# Substitutions in a nanobody directed against a PqqD family protein

The starting design is a nanobody (VHH) that rests against a PqqD family protein from Anaerovibrio, mainly through its CDR3 loop. All structures and binding effects described here come from computation, not from experiment.

Target sequence: MLKPKNIFDLAYARNPAISWRQDEEGLVELTVENKGFFNRLVQKVFNRPAISYIKLDAIGSLVWLQLGQKDDVLSISEAVKEKFGQEAEPLLQRLGQFFNIMEQHQLIIRK

Starting nanobody: QVQLVESGGGSVQPGESLRLSCQASGRISDLDAVAWYRQAPGKQRELVARITSRGAIIYGDSAWGRFTISRDNTRNTVYLQMTSLNVEDTAVYYCNGELPLGRPFIGKILYWGRGTQVTVSS

Co-folded model of the target and the binder:
Amino acid sequence: MLKPKNIFDLAYARNPAISWRQDEEGLVELTVENKGFFNRLVQKVFNRPAISYIKLDAIGSLVWLQLGQKDDVLSISEAVKEKFGQEAEPLLQRLGQFFNIMEQHQLIIRK
Amino acid sequence: QVQLVESGGGSVQPGESLRLSCQASGRISDLDAVAWYRQAPGKQRELVARITSRGAIIYGDSAWGRFTISRDNTRNTVYLQMTSLNVEDTAVYYCNGELPLGRPFIGKILYWGRGTQVTVSS
């Protein structure tokens, strides 16, 4: 059985080595050098370039931008819920999966 | 190394036409969408046209009525036919490919070409 409160006790920061920008619609695009374990995600579906560009959706973009101002998952979840409401549900599960993927691929760093 | 390669740029006079090509080194039908963007000096990159794998097309405001995007899956190529060109169309034109990931909040992987210069001058 998972410990449901563990995610809200966690804090993260952007990995400063990751370059990023907002596109013309305000969505976040990450620039990632293909190294080690990230190569496995990309290579399963298309040829691997030396650099990958990852475009987050609207909710993911908000989370990334919030990490510039706050680091605790609870505060970020409140911001997501405020802006997206039901569109983000099931928020705890989806946010947890997002942070796990981002951390595993070293896009964010656990504090 | 390079996944999308643009060609067909050049210098033309106002009112003339150009056809840009974007050729993929991988299978272009695996991409969810292919699009043309452009960036003039000092401006933000803007969408010109996007075509999805199912054939749905969206044009940016600057392209409406003058440009046509099309895709040939057998040649792994997407084209941008540009007509009635004017000086404001001068820019580097970039090909962009989108590959969906199907993960929470992570939408897609983007592939960008190096760009091809289009210059419209009298």

Numbering is sequential along each chain and follows no antibody scheme. Nanobody residues Arg103 to Ile106 lie against a largely helical patch of the target, with Phe105 also forming a backbone hydrogen bond to target Asp57. Nanobody Gly107, Lys108 and Leu110 then pair, backbone to backbone, with the target strand carrying Tyr53 and Lys55, and framework Trp112 leans on Tyr53. Each round alters one nanobody residue and compares the variant with the parent sequence, the best design up to that point.

## Round 1: p.Tyr111Thr

The p.Tyr111Thr variant is predicted to bind less strongly and is set aside. Tyr111, in CDR3, has no persistent contact with the target, yet with threonine the complex can no longer be modelled reliably. The contacts do not explain this, although the aromatic ring may support the loop itself.

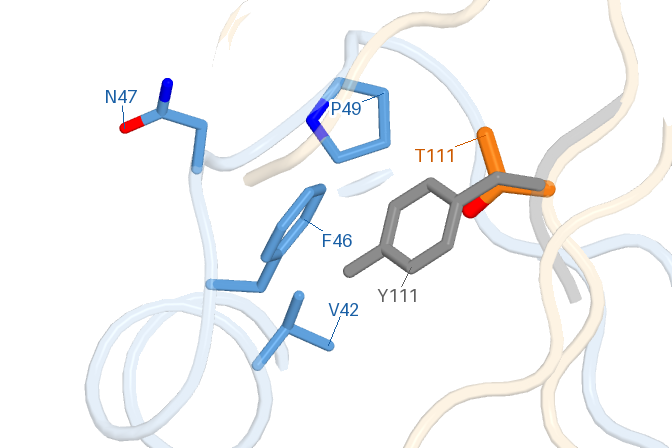
p.Tyr111Thr overlaid on the parent pose near target Val42, Phe46, Asn47 and Pro49, with the old side chain gray, the new one orange and target residues blue. In every panel, a dashed line is a polar contact in that particular model; the text follows the consensus of the predictions, so the two can differ.

## Round 2: p.Phe105Tyr

According to the model, p.Phe105Tyr probably impairs recognition of the target, and the parent stands. Phe105 nestles among target Ile59, Gly60, Arg94, Leu95 and Phe98, whereas tyrosine yields no dependable pose. This mostly nonpolar pocket may offer neither room nor a hydrogen-bonding partner for the added hydroxyl.

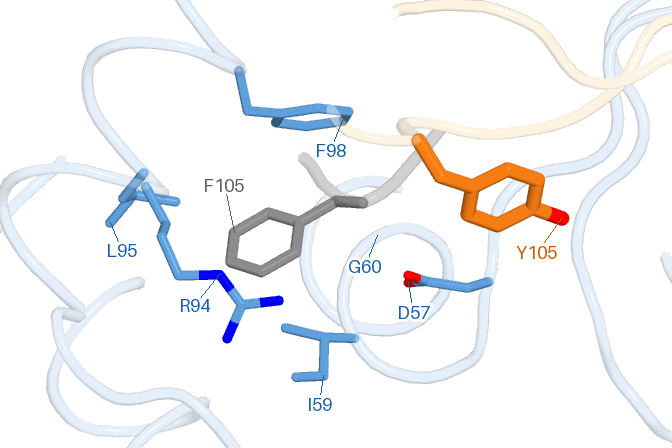
p.Phe105Tyr overlaid on the parent pose among target Ile59, Gly60, Arg94, Leu95 and Phe98.

## Round 3: p.Gly107Ala

Taken on its own, p.Gly107Ala appears to disfavor binding in the prediction and is not kept. Gly107 forms a backbone hydrogen bond to target Lys55, and the alanine variant has no well-defined placement. The added methyl group may hinder this particular arrangement of the loop.

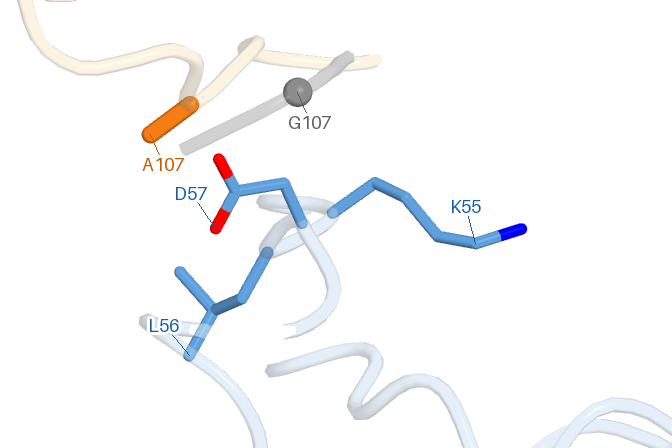
p.Gly107Ala beside target Lys55, Leu56 and Asp57.

## Round 4: p.Leu110Asn

The prediction for p.Leu110Asn is reduced binding, so the parent remains. Leu110 both bonds to the backbone of target Tyr53 and rests against that residue. Asparagine leaves the pose uncertain, plausibly because a polar amide covers an aromatic surface poorly and is less suited to an extended strand.

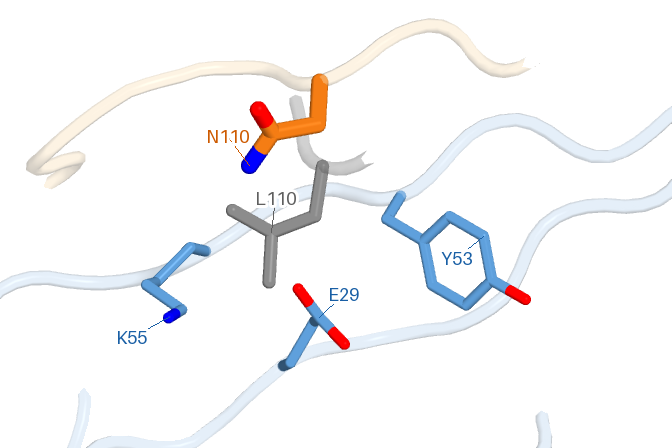
p.Leu110Asn near target Glu29, Tyr53 and Lys55.

## Round 5: p.Ile106Leu

The substitution p.Ile106Leu improves predicted affinity, and the variant becomes the parent sequence. Isoleucine contacts target Leu56 and Phe98, while leucine keeps Phe98 and exchanges Leu56 for Ile101 and Met102. Branching farther from the backbone seems to fit this hydrophobic helix face better.

The pose also shifts, removing the Gly107 bond to target Lys55 and separating nanobody Arg45 from the similarly charged target Arg21. Relief of that repulsion may contribute.

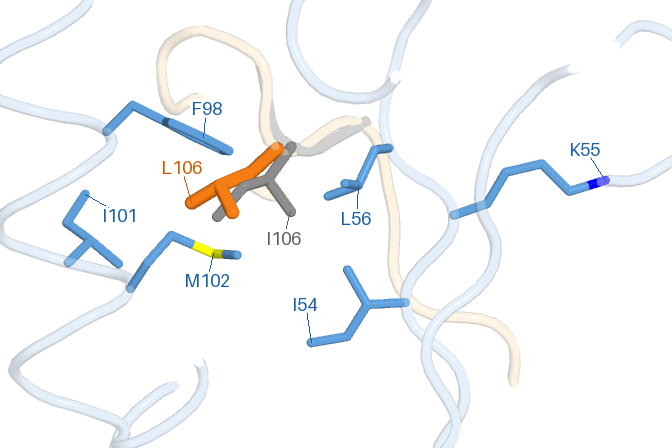
p.Ile106Leu among target Leu56, Phe98, Ile101 and Met102.

## Round 6: p.Phe105Tyr

With p.Phe105Tyr on the new parent, computed binding falls sharply, and the variant is discarded. Phenylalanine still occupies the same pocket and bonds to the backbone of target Asp57, while tyrosine again gives no trustworthy complex. The shifted pose appears no more able to accommodate a hydroxyl.

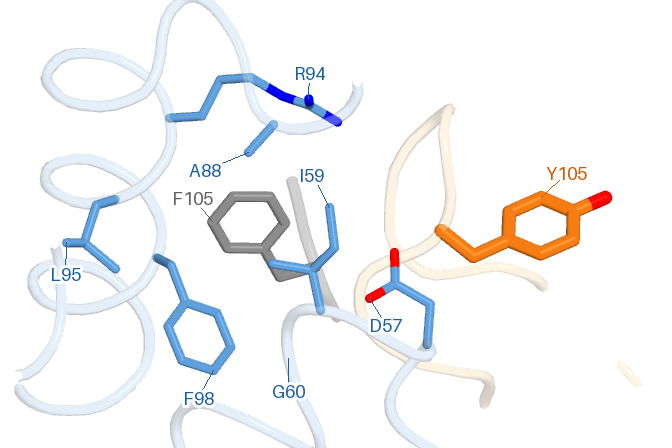
p.Phe105Tyr overlaid on the parent pose near target Asp57, Ile59, Ala88, Leu95 and Phe98.

## Round 7: p.Pro104Val

The p.Pro104Val variant is expected to bind far less strongly and is dropped. Pro104 sits against Arg94 and Gln97 on the target helix, but no convincing pose emerges with valine. Because the two residues are similar in size, the likelier loss is proline's backbone constraint, which may position the neighboring Phe105.

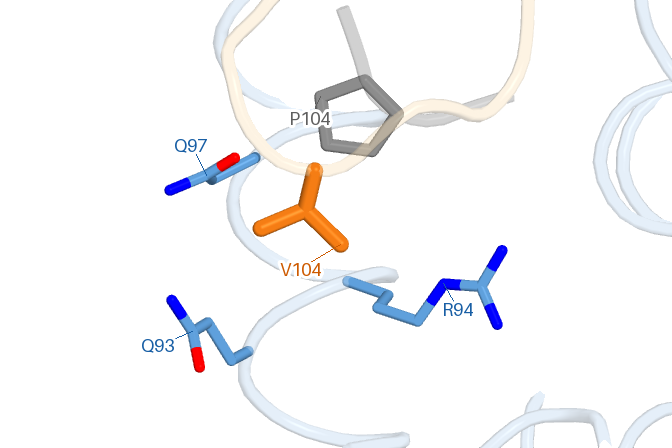
p.Pro104Val beside target Gln93, Arg94 and Gln97.

## Round 8: p.Lys108Ala

In the model, p.Lys108Ala probably enhances recognition of the target, and it is carried forward. Lysine and alanine make the same backbone hydrogen bond to target Lys55. The difference lies elsewhere: framework Tyr37 and Leu47 now meet target Glu24, with Tyr37 forming a hydrogen bond. Removing a long, positive side chain beside Lys55 may let the nanobody body settle against this acidic loop.

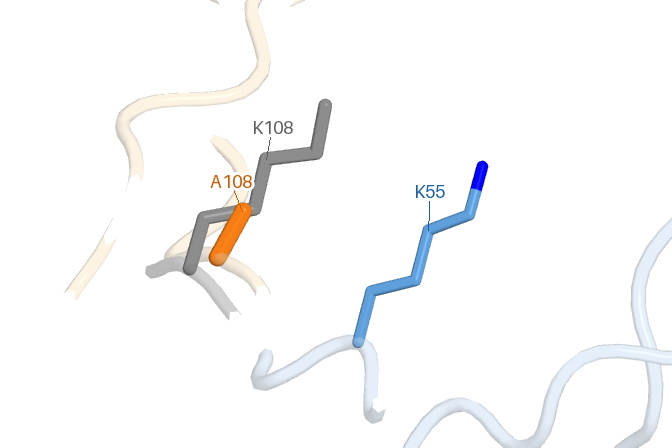
p.Lys108Ala beside target Lys55.

## Round 9: p.Arg103Glu

Considered alone, p.Arg103Glu appears neutral for predicted binding, so arginine stays. Both residues lie against target Ile101. Since reversing the charge makes little difference, this contact probably depends on the aliphatic part of the side chain.

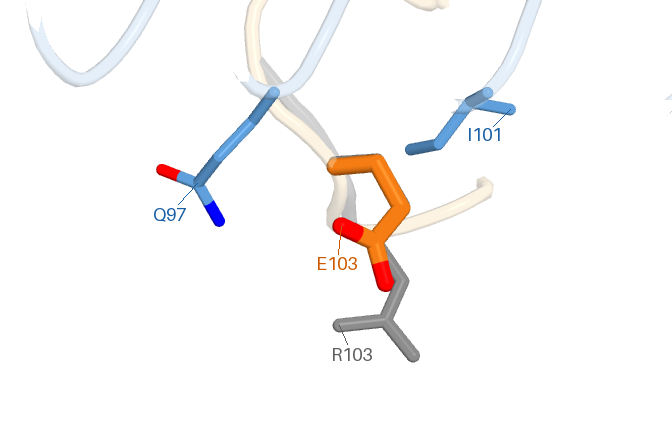
p.Arg103Glu near target Gln97 and Ile101.

## Round 10: p.Pro104Arg

The computed result for p.Pro104Arg is greatly reduced binding, and the parent is retained. Where proline fits closely against target Arg94 and Gln97, arginine only grazes them and Pro90. The pose moves and the framework packing on target Glu24 is lost, a cost that separating nanobody Arg50 from target Lys55 does not offset. As with valine, the missing proline ring is a plausible cause, perhaps compounded here by repulsion from Arg94.

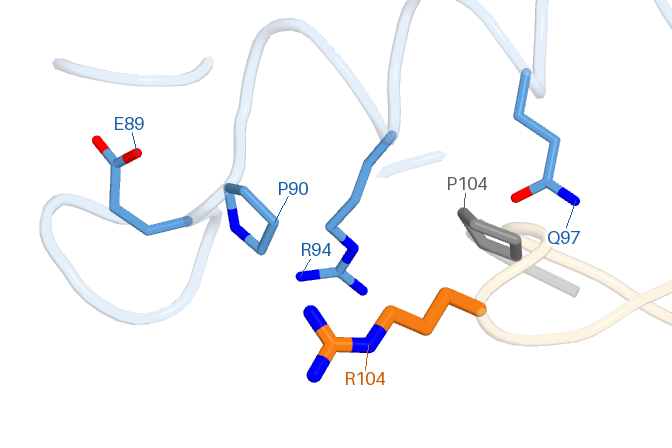
p.Pro104Arg near target Glu89, Pro90, Arg94 and Gln97.

## Round 11: p.Leu101Tyr

The substitution p.Leu101Tyr leaves predicted affinity about as it is and is not adopted. Nanobody Leu101 merely brushes target Ile54, and tyrosine adds equally faint contacts with target Ile101 and His105. The Gly107 bond to Lys55 returns without evident benefit. The larger ring seems to find nothing to pack firmly against.

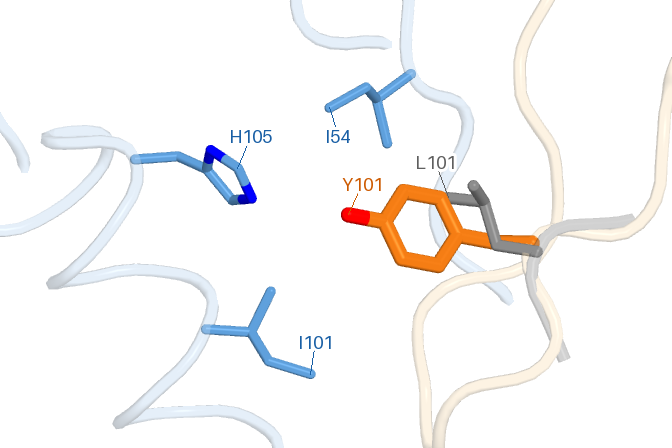
p.Leu101Tyr near target Ile54, Ile101 and His105.

## Round 12: p.Ala108Glu

With p.Ala108Glu, modelled binding drops steeply, and alanine remains. Glutamate might seem to complement target Lys55, but it keeps only the backbone bond and forms no salt bridge. Although Gly107 also bonds to Lys55, Tyr37 and Leu47 lose their hold on target Glu24. Added length, and possibly negative charge near the acidic loop, may keep the framework away.

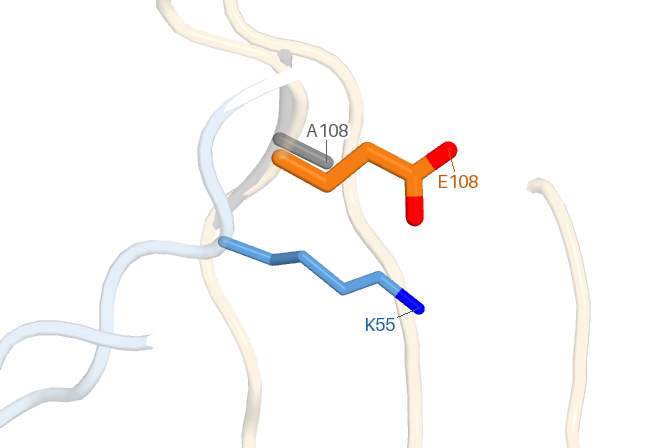
p.Ala108Glu beside target Lys55.

## Round 13: p.Ala108Ile

The p.Ala108Ile variant is predicted to bind less strongly and is also passed over. Isoleucine preserves the backbone bond and adds packing against target Lys55, yet the same Glu24 contacts disappear. Positive, negative and nonpolar side chains larger than alanine all lack these contacts, which suggests that size is the main restriction.

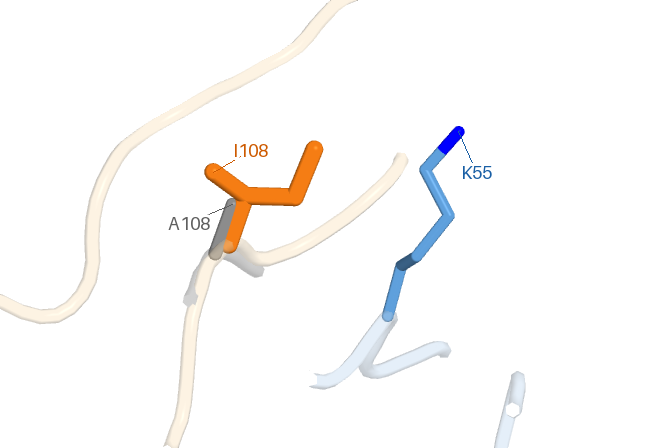
p.Ala108Ile beside target Lys55.

## Round 14: p.Ile109Trp

By the model's account, p.Ile109Trp probably impairs recognition, leaving the parent in place. Ile109 makes only glancing contact with target Tyr53, whereas tryptophan presses against Val42, Ser52 and Ile54. The wider contact does not account for the decline, though fitting the bulky ring may strain the strand pairing.

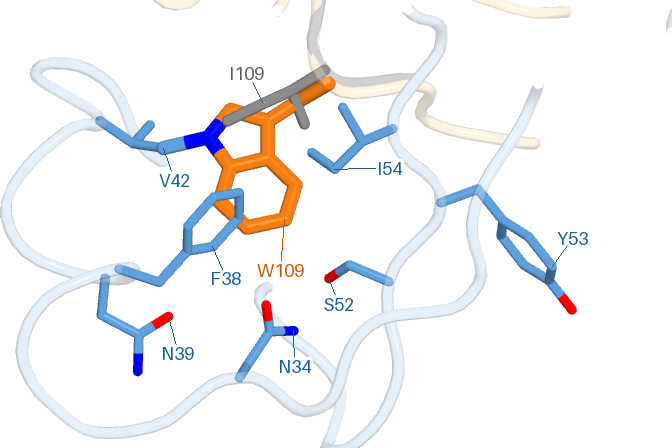
p.Ile109Trp among target Val42, Ser52, Tyr53 and Ile54.

## Round 15: p.Gly107Ser

On its own, p.Gly107Ser appears to have little effect on computed binding, and glycine is kept. In this parent, glycine lies loosely beside target Lys55, Leu56 and Asp57. Serine packs against them and restores the Lys55 backbone bond, while nanobody Gln3 reaches target Asn47. Glycine is therefore not indispensable, and the contrast with alanine could reflect either the serine hydroxyl or the changed parent.

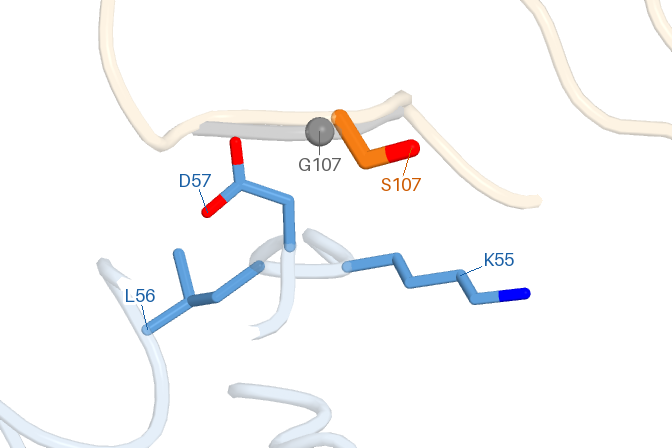
p.Gly107Ser beside target Lys55, Leu56 and Asp57.

## Round 16: p.Ile109Glu

The prediction for p.Ile109Glu is enhanced binding, and the substitution is retained. In place of isoleucine's light touch on target Tyr53, glutamate forms a hydrogen bond to Ser52 and lies along Ile54, which nanobody Leu101 now packs against too. Unlike tryptophan, a slender side chain with a polar tip seems to match these adjacent polar and nonpolar surfaces.

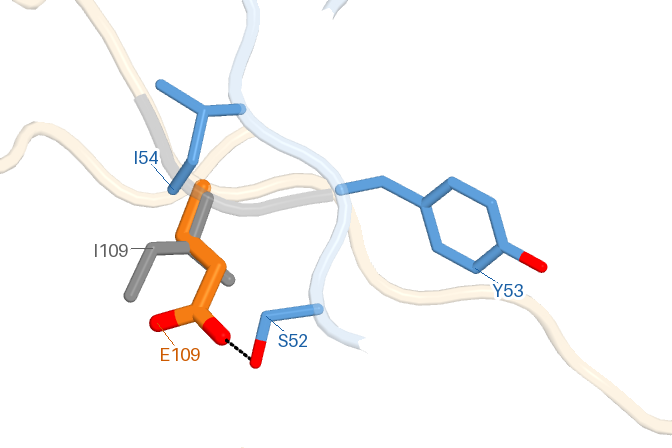
p.Ile109Glu beside target Ser52, Tyr53 and Ile54.

## The resulting design

The best design combines p.Ile106Leu, p.Lys108Ala and p.Ile109Glu. It is predicted to bind far better than the starting nanobody, and its interface is modelled with confidence.

Final nanobody: QVQLVESGGGSVQPGESLRLSCQASGRISDLDAVAWYRQAPGKQRELVARITSRGAIIYGDSAWGRFTISRDNTRNTVYLQMTSLNVEDTAVYYCNGELPLGRPFLGAELYWGRGTQVTVSS

Beyond the CDR3 contacts already described, nanobody Glu98 forms a salt bridge with target Lys55. In CDR2, Arg50 forms salt bridges with target Glu24 and Glu25, despite lying near the positive Lys55, and Ile58 rests on Glu25.

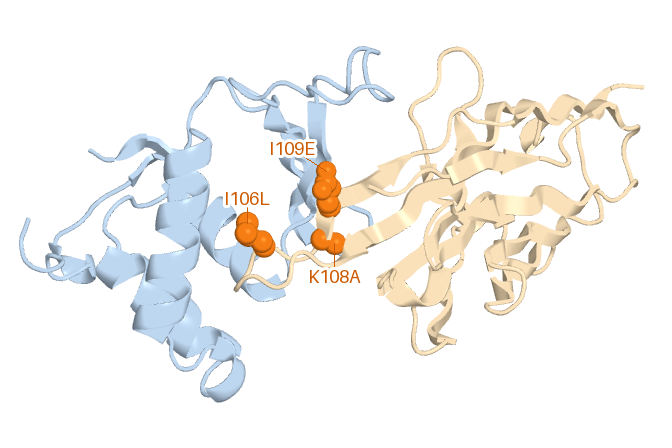
The final complex, with the target pale blue, the nanobody pale orange and the side chains that differ from the start as orange spheres.

## What the target asks of a binder

On the helical patch around target Phe98, the predictions favor proline at nanobody position 104, phenylalanine at 105 and leucine at 106. Along the target strand from Ser52 to Lys55, they favor backbone pairing supported by a small residue at 108, a slim hydrogen-bonding glutamate at 109 and a hydrophobic leucine at 110. Keeping 108 small accompanies the contact of framework Tyr37 and Leu47 with the acidic loop at target Glu24.

Positions 101 and 103 tolerate the alternatives tried, and 107 accepts serine in the later parent, although alanine fares poorly in the starting design. The predictions argue against replacing Pro104, adding a hydroxyl at 105, adding bulk at 108 or 109, placing asparagine at 110 or exchanging Tyr111 for threonine.